# Reading an Interface One Substitution at a Time: An Antibody Fv Against Arsenate Reductase

The target is arsenate reductase (glutaredoxin) from Flavobacteriales, and the binder is an antibody Fv.

Target sequence: MIQIYHNPKCSKSRCALEHLKNTDKEYEVIDYLKKGVTTDELKSLLNKLQMQPIDLVRTKEAIWKELYQGKTLTDEEVIAAMVAHPQLIQRPIVVEGDKARIER

Starting design, the first reference: VH: QVQLVQSGAEVKKPGSSVKVSCKASGYTEDIPYINWVRQAPGQGLEWMGRVDPDDGGTDYAEKFKKRVTITADKSTSTAYMELSSLRSEDTAVYYCARFARGPYYGDYWGQGTLVTVSS VL: EIVLTQSPDFQSVTPKEKVTITCSANSAVFFIYWYQQKPDQSPKLWVHGNTNLESGVPSRFSGSGSGTDFTLTINSLEAEDAATYYCHHPWNGGSTFGGGTKVEIK

Structure prediction before any mutation:
């Protein structure tokens, strides 16, 4: 079962989903902007991606610059920021088993 | 592949400034900070600051904040680090680098630029 | 500010013996990276994500740890392993390197 963390307003996310639709593989679309993500879910994604929490953040977002730019944040606080503001999460994320990647 | 090529070694007098360039060639990633790290002879790695080439945003280490200016020229894929009011303690090899961001984003370092500040 | 403290600063080790290098953070970090640097060379990424060896890194190297305490181990030192090793953590305001551990062959 493949999972795609999908943002329909993102062209790369739409492209990744279209590729999955054209395969024989079973997949699930996760609308993380509507459902949100939990702290545990995000930690699981980070481990599968092998990424630092800050590296998963879209730091060019206005809300990041407004609320967090210039602050020293622990990794837990960075994770909490993405939980509070899911638009900060890099997308799309494709999860396959114990591995994950960001499609570009 | 991706390469970071720095300008050549420089000899400077105390009180002057130095500007080191770092040109990226090959495939460059979407959101790569260019970082500057220095290493004095026999000493460890010391992060100085970084620039986002896309929007020019910078972060500086507190130690260097008043003396360093880091810039980028997106059209030439080149970052610059300028250190002013040089002292003998600023004698070091200066590196530019793009740090790894997970297994998908590679780790790339320039060859280093020796700056010698004669006392 | 995130601070990384490495220990020891220096080790002189008999060939084939075990090398242990520690890195302690002043607050919990999710991942640290390890770099190897030989004289007159740029640092090379050696271990990413606490435990994952970079391509070409010999299996005698291992990384471990979580939270605030991380370890790089060489289980049987070879001559080509003599180098200085640095831990590294990027954070939202910049990056931090540990002070380094120089490893020499005795």

Every structure and every outcome here is a computer prediction, not a measurement, and any of them may be mistaken. Residues are numbered sequentially along each chain.

## 1. Heavy-chain 52, light-chain 30 and 32

What happens with tyrosine in place of heavy-chain Asp52, threonine in place of light-chain Phe30 and threonine in place of light-chain Ile32? In the reference, Asp52, in the second heavy-chain loop, forms a salt bridge with the target's Lys60. Phe30, in the first light-chain loop, packs against the target's Lys43, Leu46, Asn47, Pro53, Asp75 and Ile79, and its backbone hydrogen-bonds to Asp75. Ile32 makes only slight contact with the target's Gln52.

Predicted binding is much weaker, so the reference stays. The model finds no reliable placement for this design, leaving no new contacts to read. A likely factor is that small, polar threonine cannot fill the space of a large aromatic ring, though the three substitutions are not separated.

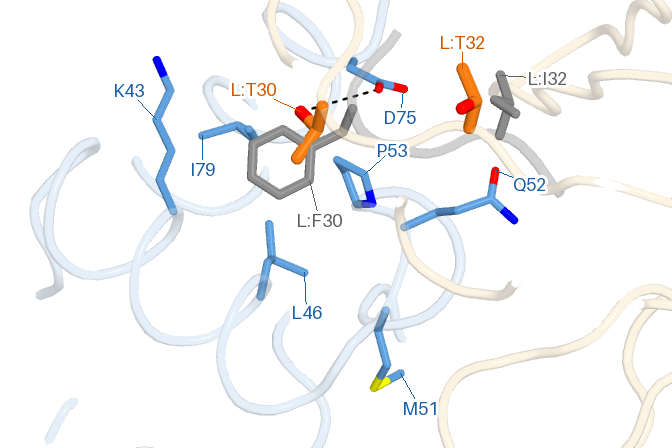
Light-chain Phe30 and Ile32 replaced by threonine, with the old side chains in gray, the new ones in orange and target residues including Leu46, Pro53 and Ile79 in blue. Throughout, dashed lines are the polar contacts of just the one model drawn; the text counts only contacts that most of the models share.

## 2. Heavy-chain 101 and 103, light-chain 30

Suppose Phe30 gives way to another ring: histidine in place of light-chain Phe30, joined by glycine in place of heavy-chain Arg101 and serine in place of heavy-chain Pro103. Both heavy-chain residues sit in the third loop, where Arg101 packs against and salt-bridges the target's Asp55, and Pro103 packs on the target's Gln50. Does the design hold?

It does not: predicted binding is much weaker, and the reference is unchanged. Again no dependable pose emerges. Glycine cannot supply arginine's positive charge opposite Asp55, and histidine is more polar than phenylalanine; either may matter, but the trial cannot say which.

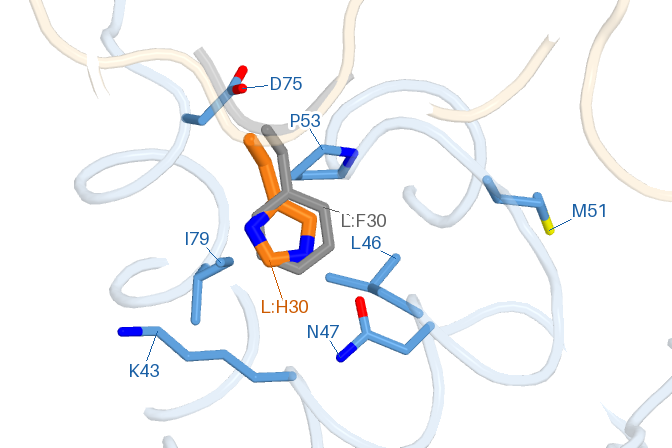
Light-chain histidine in place of Phe30, near the target's Leu46, Pro53, Asp75 and Ile79.

## 3. Heavy-chain 52 and 101, light-chain 30

What if position 30 stays greasy? This design carries leucine in place of light-chain Phe30, isoleucine in place of heavy-chain Asp52 and threonine in place of heavy-chain Arg101. The last two remove the charged partners of the target's Lys60 and Asp55.

Predicted binding is weaker, and the reference stands. The pose is too uncertain to show what the new side chains touch. The loss of two charges that face opposite charges on the target is a plausible cause, while leucine, though non-polar, lacks phenylalanine's aromatic ring.

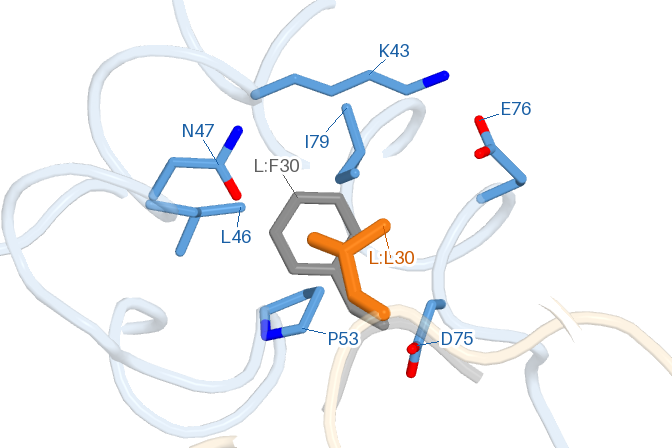
Light-chain leucine in place of Phe30, with the target's Leu46, Pro53, Asp75 and Ile79 among the residues drawn.

## 4. Light-chain 91

Now a single substitution: glycine in place of light-chain Trp91, in the third light-chain loop. The tryptophan packs on the target's Thr72. What does the interface do without that large side chain?

Predicted binding is stronger, and this design becomes the reference. Gly91 itself has only a slight contact with the target's Ile54. Nearby, light-chain His89 gains a hydrogen bond to the target's Asp75 and light-chain Asn92 packs on Val78, although Asn92 loses its hydrogen bond to the backbone of Lys71. Removing the bulk may let these neighbors settle better, and here the gain belongs to one substitution alone.

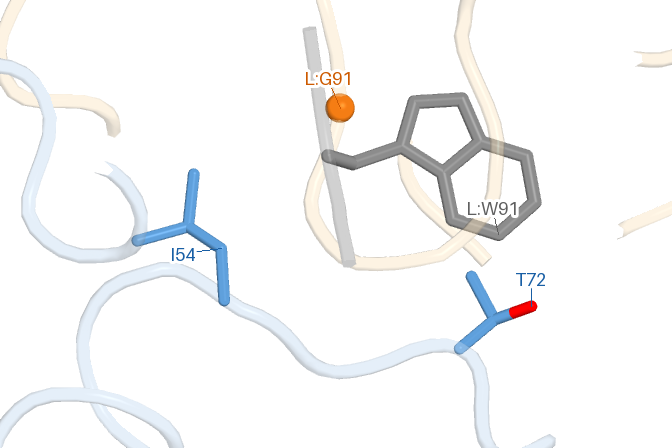
Light-chain glycine in place of Trp91, beside the target's Ile54 and Thr72.

## 5. Heavy-chain 52 and 104, light-chain 31

Can the neighbor of Phe30 carry a charge? This design has lysine in place of light-chain Phe31, tyrosine in place of heavy-chain Asp52 and leucine in place of heavy-chain Tyr104. Phe31 packs on the target's Gln50 and Met51, with a backbone hydrogen bond to Gln52. Asp52 salt-bridges Lys60. Tyr104 packs on the target's Arg104 and hydrogen-bonds to the backbone of Ile102.

Predicted binding is much weaker, and the reference remains. The model offers no trustworthy pose. Lysine's charge is a poor match for non-polar Met51, which may contribute, but the other two substitutions also remove contacts.

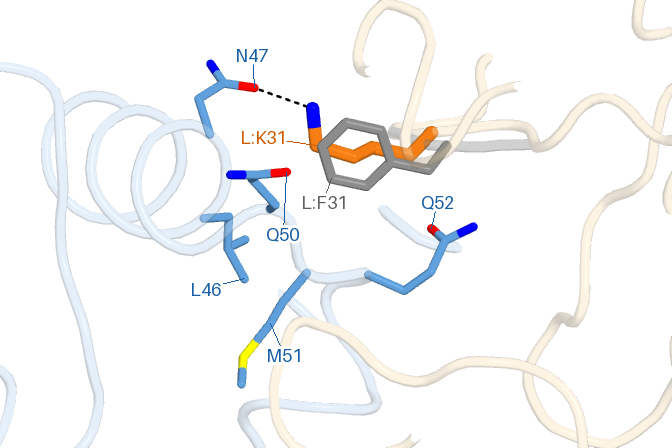
Light-chain lysine in place of Phe31, near the target's Gln50, Met51 and Gln52.

## 6. Light-chain 31, 90 and 93

What about an uncharged, flexible side chain at the same spot? Methionine takes the place of light-chain Phe31, alongside glycine in place of light-chain Pro90 and asparagine in place of light-chain Gly93. Pro90 packs on the target's Gln52, while Gly93 lies only loosely against Lys71 and Thr72.

Predicted binding is much stronger, and all three substitutions pass into the new reference. Met31 packs on Gln50, Met51 and Gln52; the backbone of Gly90 hydrogen-bonds to Gln52; and Asn93 hydrogen-bonds to Thr72. A non-polar side chain beside Met51 and a polar one beside Thr72 both make chemical sense, but the gain belongs to the trio, not to any one member.

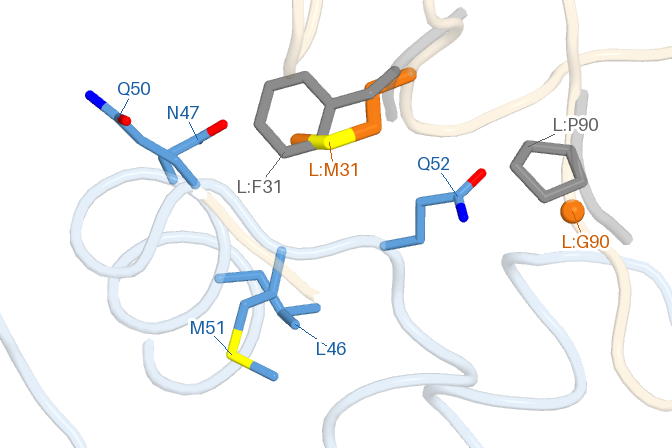
Light-chain methionine in place of Phe31 and glycine in place of Pro90, near the target's Gln50, Met51 and Gln52.

## 7. Light-chain 30, 33 and 91

Would a smaller greasy residue serve at position 30? The design combines valine in place of light-chain Phe30, asparagine in place of light-chain Tyr33 and glutamine in place of light-chain Gly91. Phe30 still fills its broad contact patch, Tyr33 lightly meets the target's Gln50, Gln52 and Asp55, and Gly91 grazes Ile54.

Predicted binding is much weaker, and the reference holds. No confident arrangement is available for the new residues. Valine is non-polar but much smaller than phenylalanine, which probably leaves space unfilled; the shares of the other two are unknown.

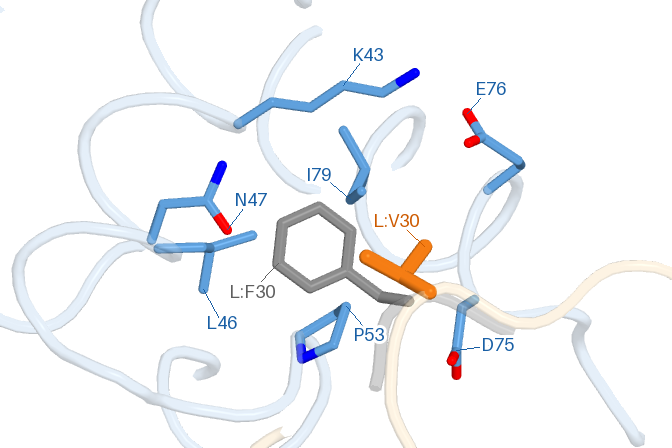
Light-chain valine in place of Phe30, laid onto the earlier design's pose, with the target's Leu46, Pro53, Asp75 and Ile79 among the residues drawn.

## 8. Heavy-chain 57

Heavy-chain Gly57, in the second loop, has no lasting contact with the target. Does glutamate in place of Gly57 put the position to use?

Predicted binding is about unchanged, so the reference is kept without this substitution. Glu57 does hydrogen-bond to the target's Gln69, but heavy-chain Asp55 loses its salt bridge with Lys60. One polar contact gained and one lost may roughly cancel.

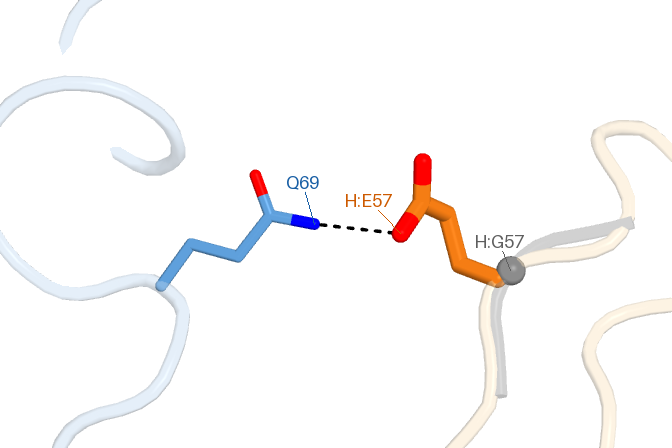
Heavy-chain glutamate in place of Gly57, near the target's Gln69.

## 9. Light-chain 30, 52 and 90

Serine in place of light-chain Phe30 offers a hydroxyl near the target's Asp75. It comes with leucine in place of light-chain Asn52, which packs on and hydrogen-bonds to Gln50, and asparagine in place of light-chain Gly90, whose backbone hydrogen-bonds to Gln52. Is a polar contact enough?

Predicted binding is much weaker, and the reference stays. Ser30 does hydrogen-bond to Asp75, yet the broad packing is gone. Leu52 has no steady contact with the target, while Asn90 keeps the backbone hydrogen bond. The likeliest reading is that one small polar contact does not repay a lost aromatic ring, with the loss at position 52 possibly adding to the cost.

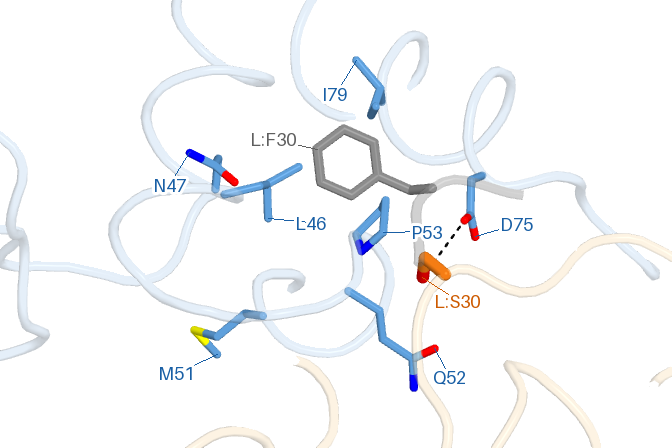
Light-chain serine in place of Phe30, near the target's Leu46, Pro53, Asp75 and Ile79.

## 10. Heavy-chain 30 and 105, light-chain 91

How much do small changes matter near the target's Arg104? Heavy-chain Asp30, in the first loop, salt-bridges it, and heavy-chain Tyr105 packs on it and hydrogen-bonds to it. This design has glutamate in place of Asp30, phenylalanine in place of Tyr105 and proline in place of light-chain Gly91, which grazes Ile54.

Predicted binding is much weaker, and the reference does not change. Phe105 still packs on Arg104 but lacks the hydroxyl for the hydrogen bond. Glu30 only brushes Lys60, though neighboring heavy-chain Glu29 picks up a salt bridge with Arg104. Light-chain His89 loses its contacts with Asp75, which may be part of the cost; the contacts do not settle which substitution is responsible.

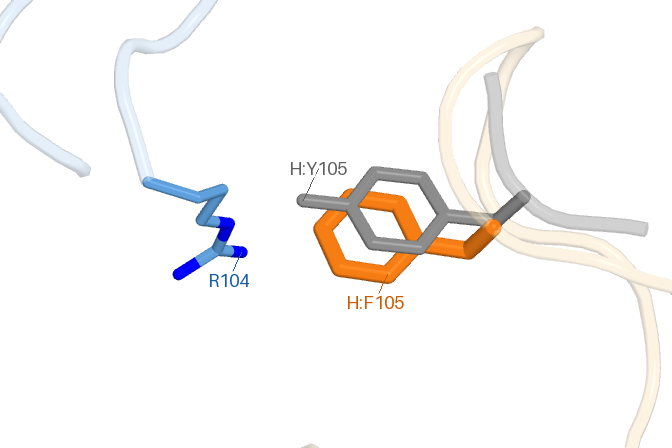
Heavy-chain phenylalanine in place of Tyr105, near the target's Arg104.

## 11. Heavy-chain 103, light-chain 52 and 89

Three contact residues change here: leucine in place of heavy-chain Pro103, which packs on Gln50; threonine in place of light-chain Asn52, which packs on and hydrogen-bonds to Gln50; and glycine in place of light-chain His89, which packs on and hydrogen-bonds to Asp75. Can the rest of the interface compensate?

Predicted binding is much weaker, leaving the reference in place. Thr52 keeps a hydrogen bond to Gln50, but Leu103 touches the target only slightly, and Gly89 no longer reaches Asp75. Glycine has no side chain to replace histidine's polar contact with that acid, a plausible but unisolated cause.

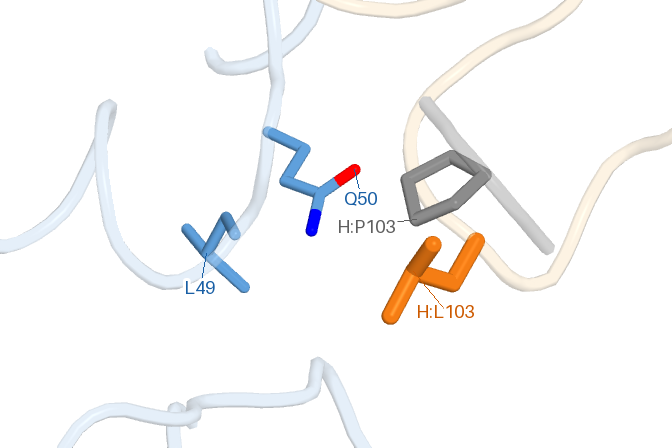
Heavy-chain leucine in place of Pro103, near the target's Leu49 and Gln50.

## 12. Heavy-chain 55, light-chain 52 and 92

Heavy-chain Asp55 salt-bridges the target's Lys60 and Lys65. Light-chain Asn92 packs on Ile54, Trp64 and Leu73 and hydrogen-bonds to the backbones of Lys71 and Leu73. What follows from valine in place of Asp55, arginine in place of Asn92 and glutamine in place of light-chain Asn52, the partner of Gln50?

Predicted binding is much weaker, and the reference survives. The new contacts cannot be read with confidence. Valine has no charge to offer two lysines, and arginine adds bulk and positive charge close to Lys71, so either could hurt.

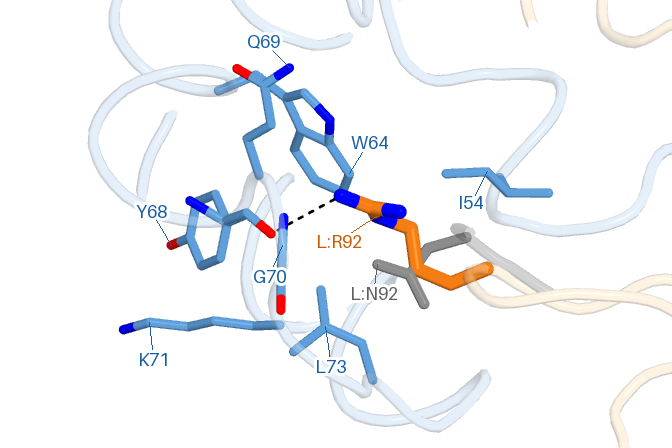
Light-chain arginine in place of Asn92, with the target's Ile54, Trp64, Lys71 and Leu73 among the residues drawn.

## 13. Heavy-chain 105

With nothing else altered, what does asparagine in place of heavy-chain Tyr105 do? The tyrosine packs on the target's Arg104 and hydrogen-bonds to it.

Predicted binding is about unchanged, and the reference keeps its tyrosine. Asn105 has no steady contact with the target, and heavy-chain Asp55 also loses its salt bridge with Lys60. The tyrosine's contacts with Arg104 therefore seem to contribute little on their own.

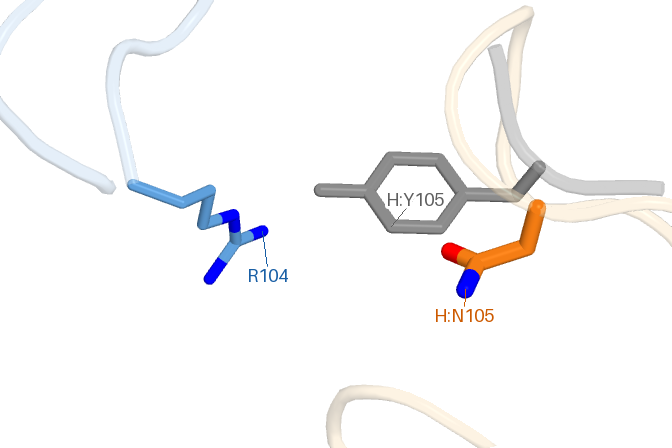
Heavy-chain asparagine in place of Tyr105, near the target's Arg104.

## 14. Light-chain 54, 92 and 94

Does position 92 accept something smaller? The design places serine in place of light-chain Asn92, alanine in place of light-chain Glu54 and threonine in place of light-chain Gly94. Glu54 and Gly94 make no steady contact with the target.

Predicted binding is stronger, and all three substitutions enter the reference. Ser92 still packs on Trp64 and Leu73 and keeps hydrogen bonds to the backbones of Lys71 and Leu73, while Ala54 and Thr94 stay clear of the target. On the heavy chain, Asp52 gains a salt bridge with Lys65, though Asp55 loses its own with Lys60. Serine is small yet polar enough to preserve the key contacts, but the source of the gain is not isolated.

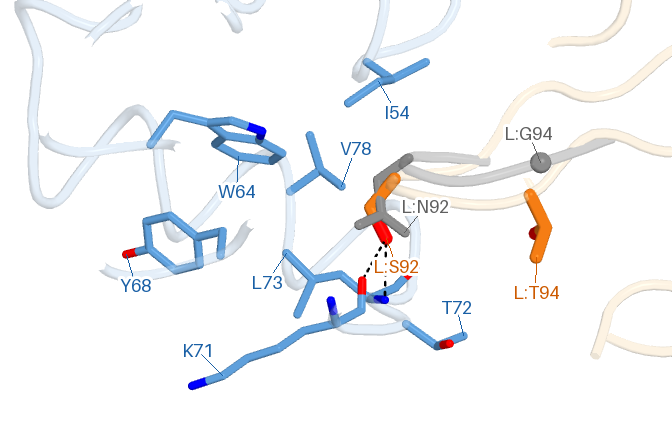
Light-chain serine in place of Asn92 and threonine in place of Gly94, with the target's Trp64, Lys71 and Leu73 among the residues drawn.

## 15. Heavy-chain 33 and 100, light-chain 33

Light-chain Tyr33 now packs on the target's Met51, Gln52 and Asp55 and hydrogen-bonds to Asp55 and to the backbone of Gln52. What if leucine stands in place of that tyrosine, with glutamine in place of heavy-chain Tyr33 and lysine in place of heavy-chain Ala100? Those two heavy-chain residues only skim Thr59 and Asp55.

Predicted binding is much weaker, and the reference remains. Leu33 barely meets Gln52, Gln33 has no steady contact and Lys100 still only skims Asp55. Leucine cannot form the tyrosine's side-chain hydrogen bonds, a probable contributor, though the heavy-chain substitutions came along too.

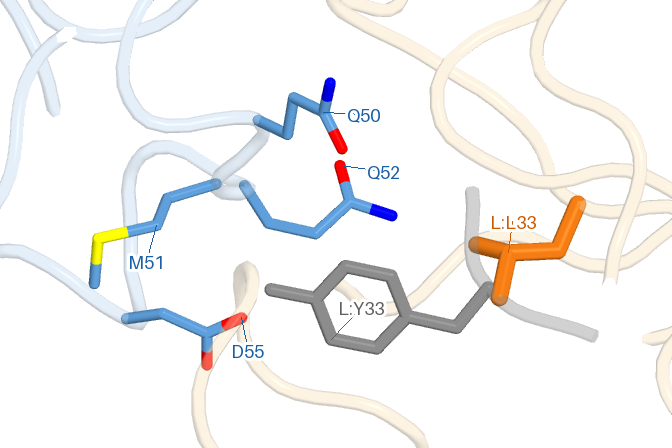
Light-chain leucine in place of Tyr33, near the target's Gln50, Met51, Gln52 and Asp55.

## The best design and what this target wants

The design from section 14 is the overall best, with much stronger predicted binding than the start.

Final design: VH: QVQLVQSGAEVKKPGSSVKVSCKASGYTEDIPYINWVRQAPGQGLEWMGRVDPDDGGTDYAEKFKKRVTITADKSTSTAYMELSSLRSEDTAVYYCARFARGPYYGDYWGQGTLVTVSS VL: EIVLTQSPDFQSVTPKEKVTITCSANSAVFMIYWYQQKPDQSPKLWVHGNTNLASGVPSRFSGSGSGTDFTLTINSLEAEDAATYYCHHGGSNTSTFGGGTKVEIK

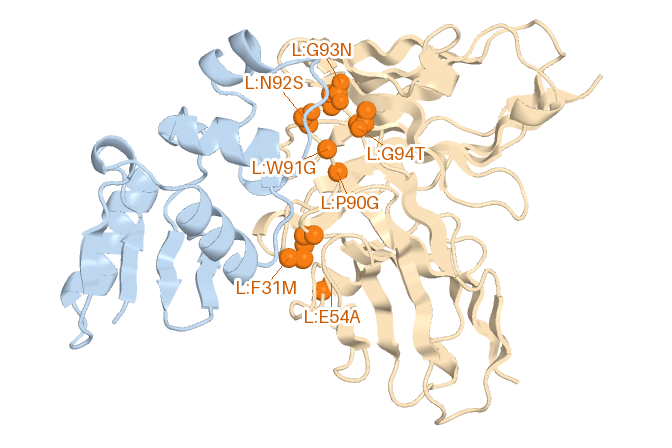
The whole final complex, with the target in pale blue, the binder in pale orange and the side chains that differ from the start as orange spheres.

The predictions favor a large, non-polar aromatic side chain at light-chain 30, set among the target's Leu46, Pro53 and Ile79. Threonine, histidine, leucine, valine and serine all appear there in weaker designs, though never alone. Next to it, position 31 appears to suit uncharged methionine, against Gln50 and Met51, better than lysine. Tyrosine at light-chain 33 and asparagine at 52 are worth keeping for their polar contacts; their replacements were tested only in combination.

In the third light-chain loop, the clearest lesson is glycine at 91, the one improvement isolated to a single substitution. Histidine at 89 suits Asp75, glycine fits at 90, and small or polar residues work at 92 and 93, near Lys71, Leu73 and Thr72. Avoid bulk at 91 and added positive charge at 92.

On the heavy chain, the predictions favor acids at 52 and 55 facing Lys60 and Lys65, and arginine at 101 facing Asp55. Losing these charges accompanies weaker predicted binding, always in company with other changes. Position 105 looks more forgiving, since asparagine alone changes little, and a new polar contact at 57 brings no clear gain.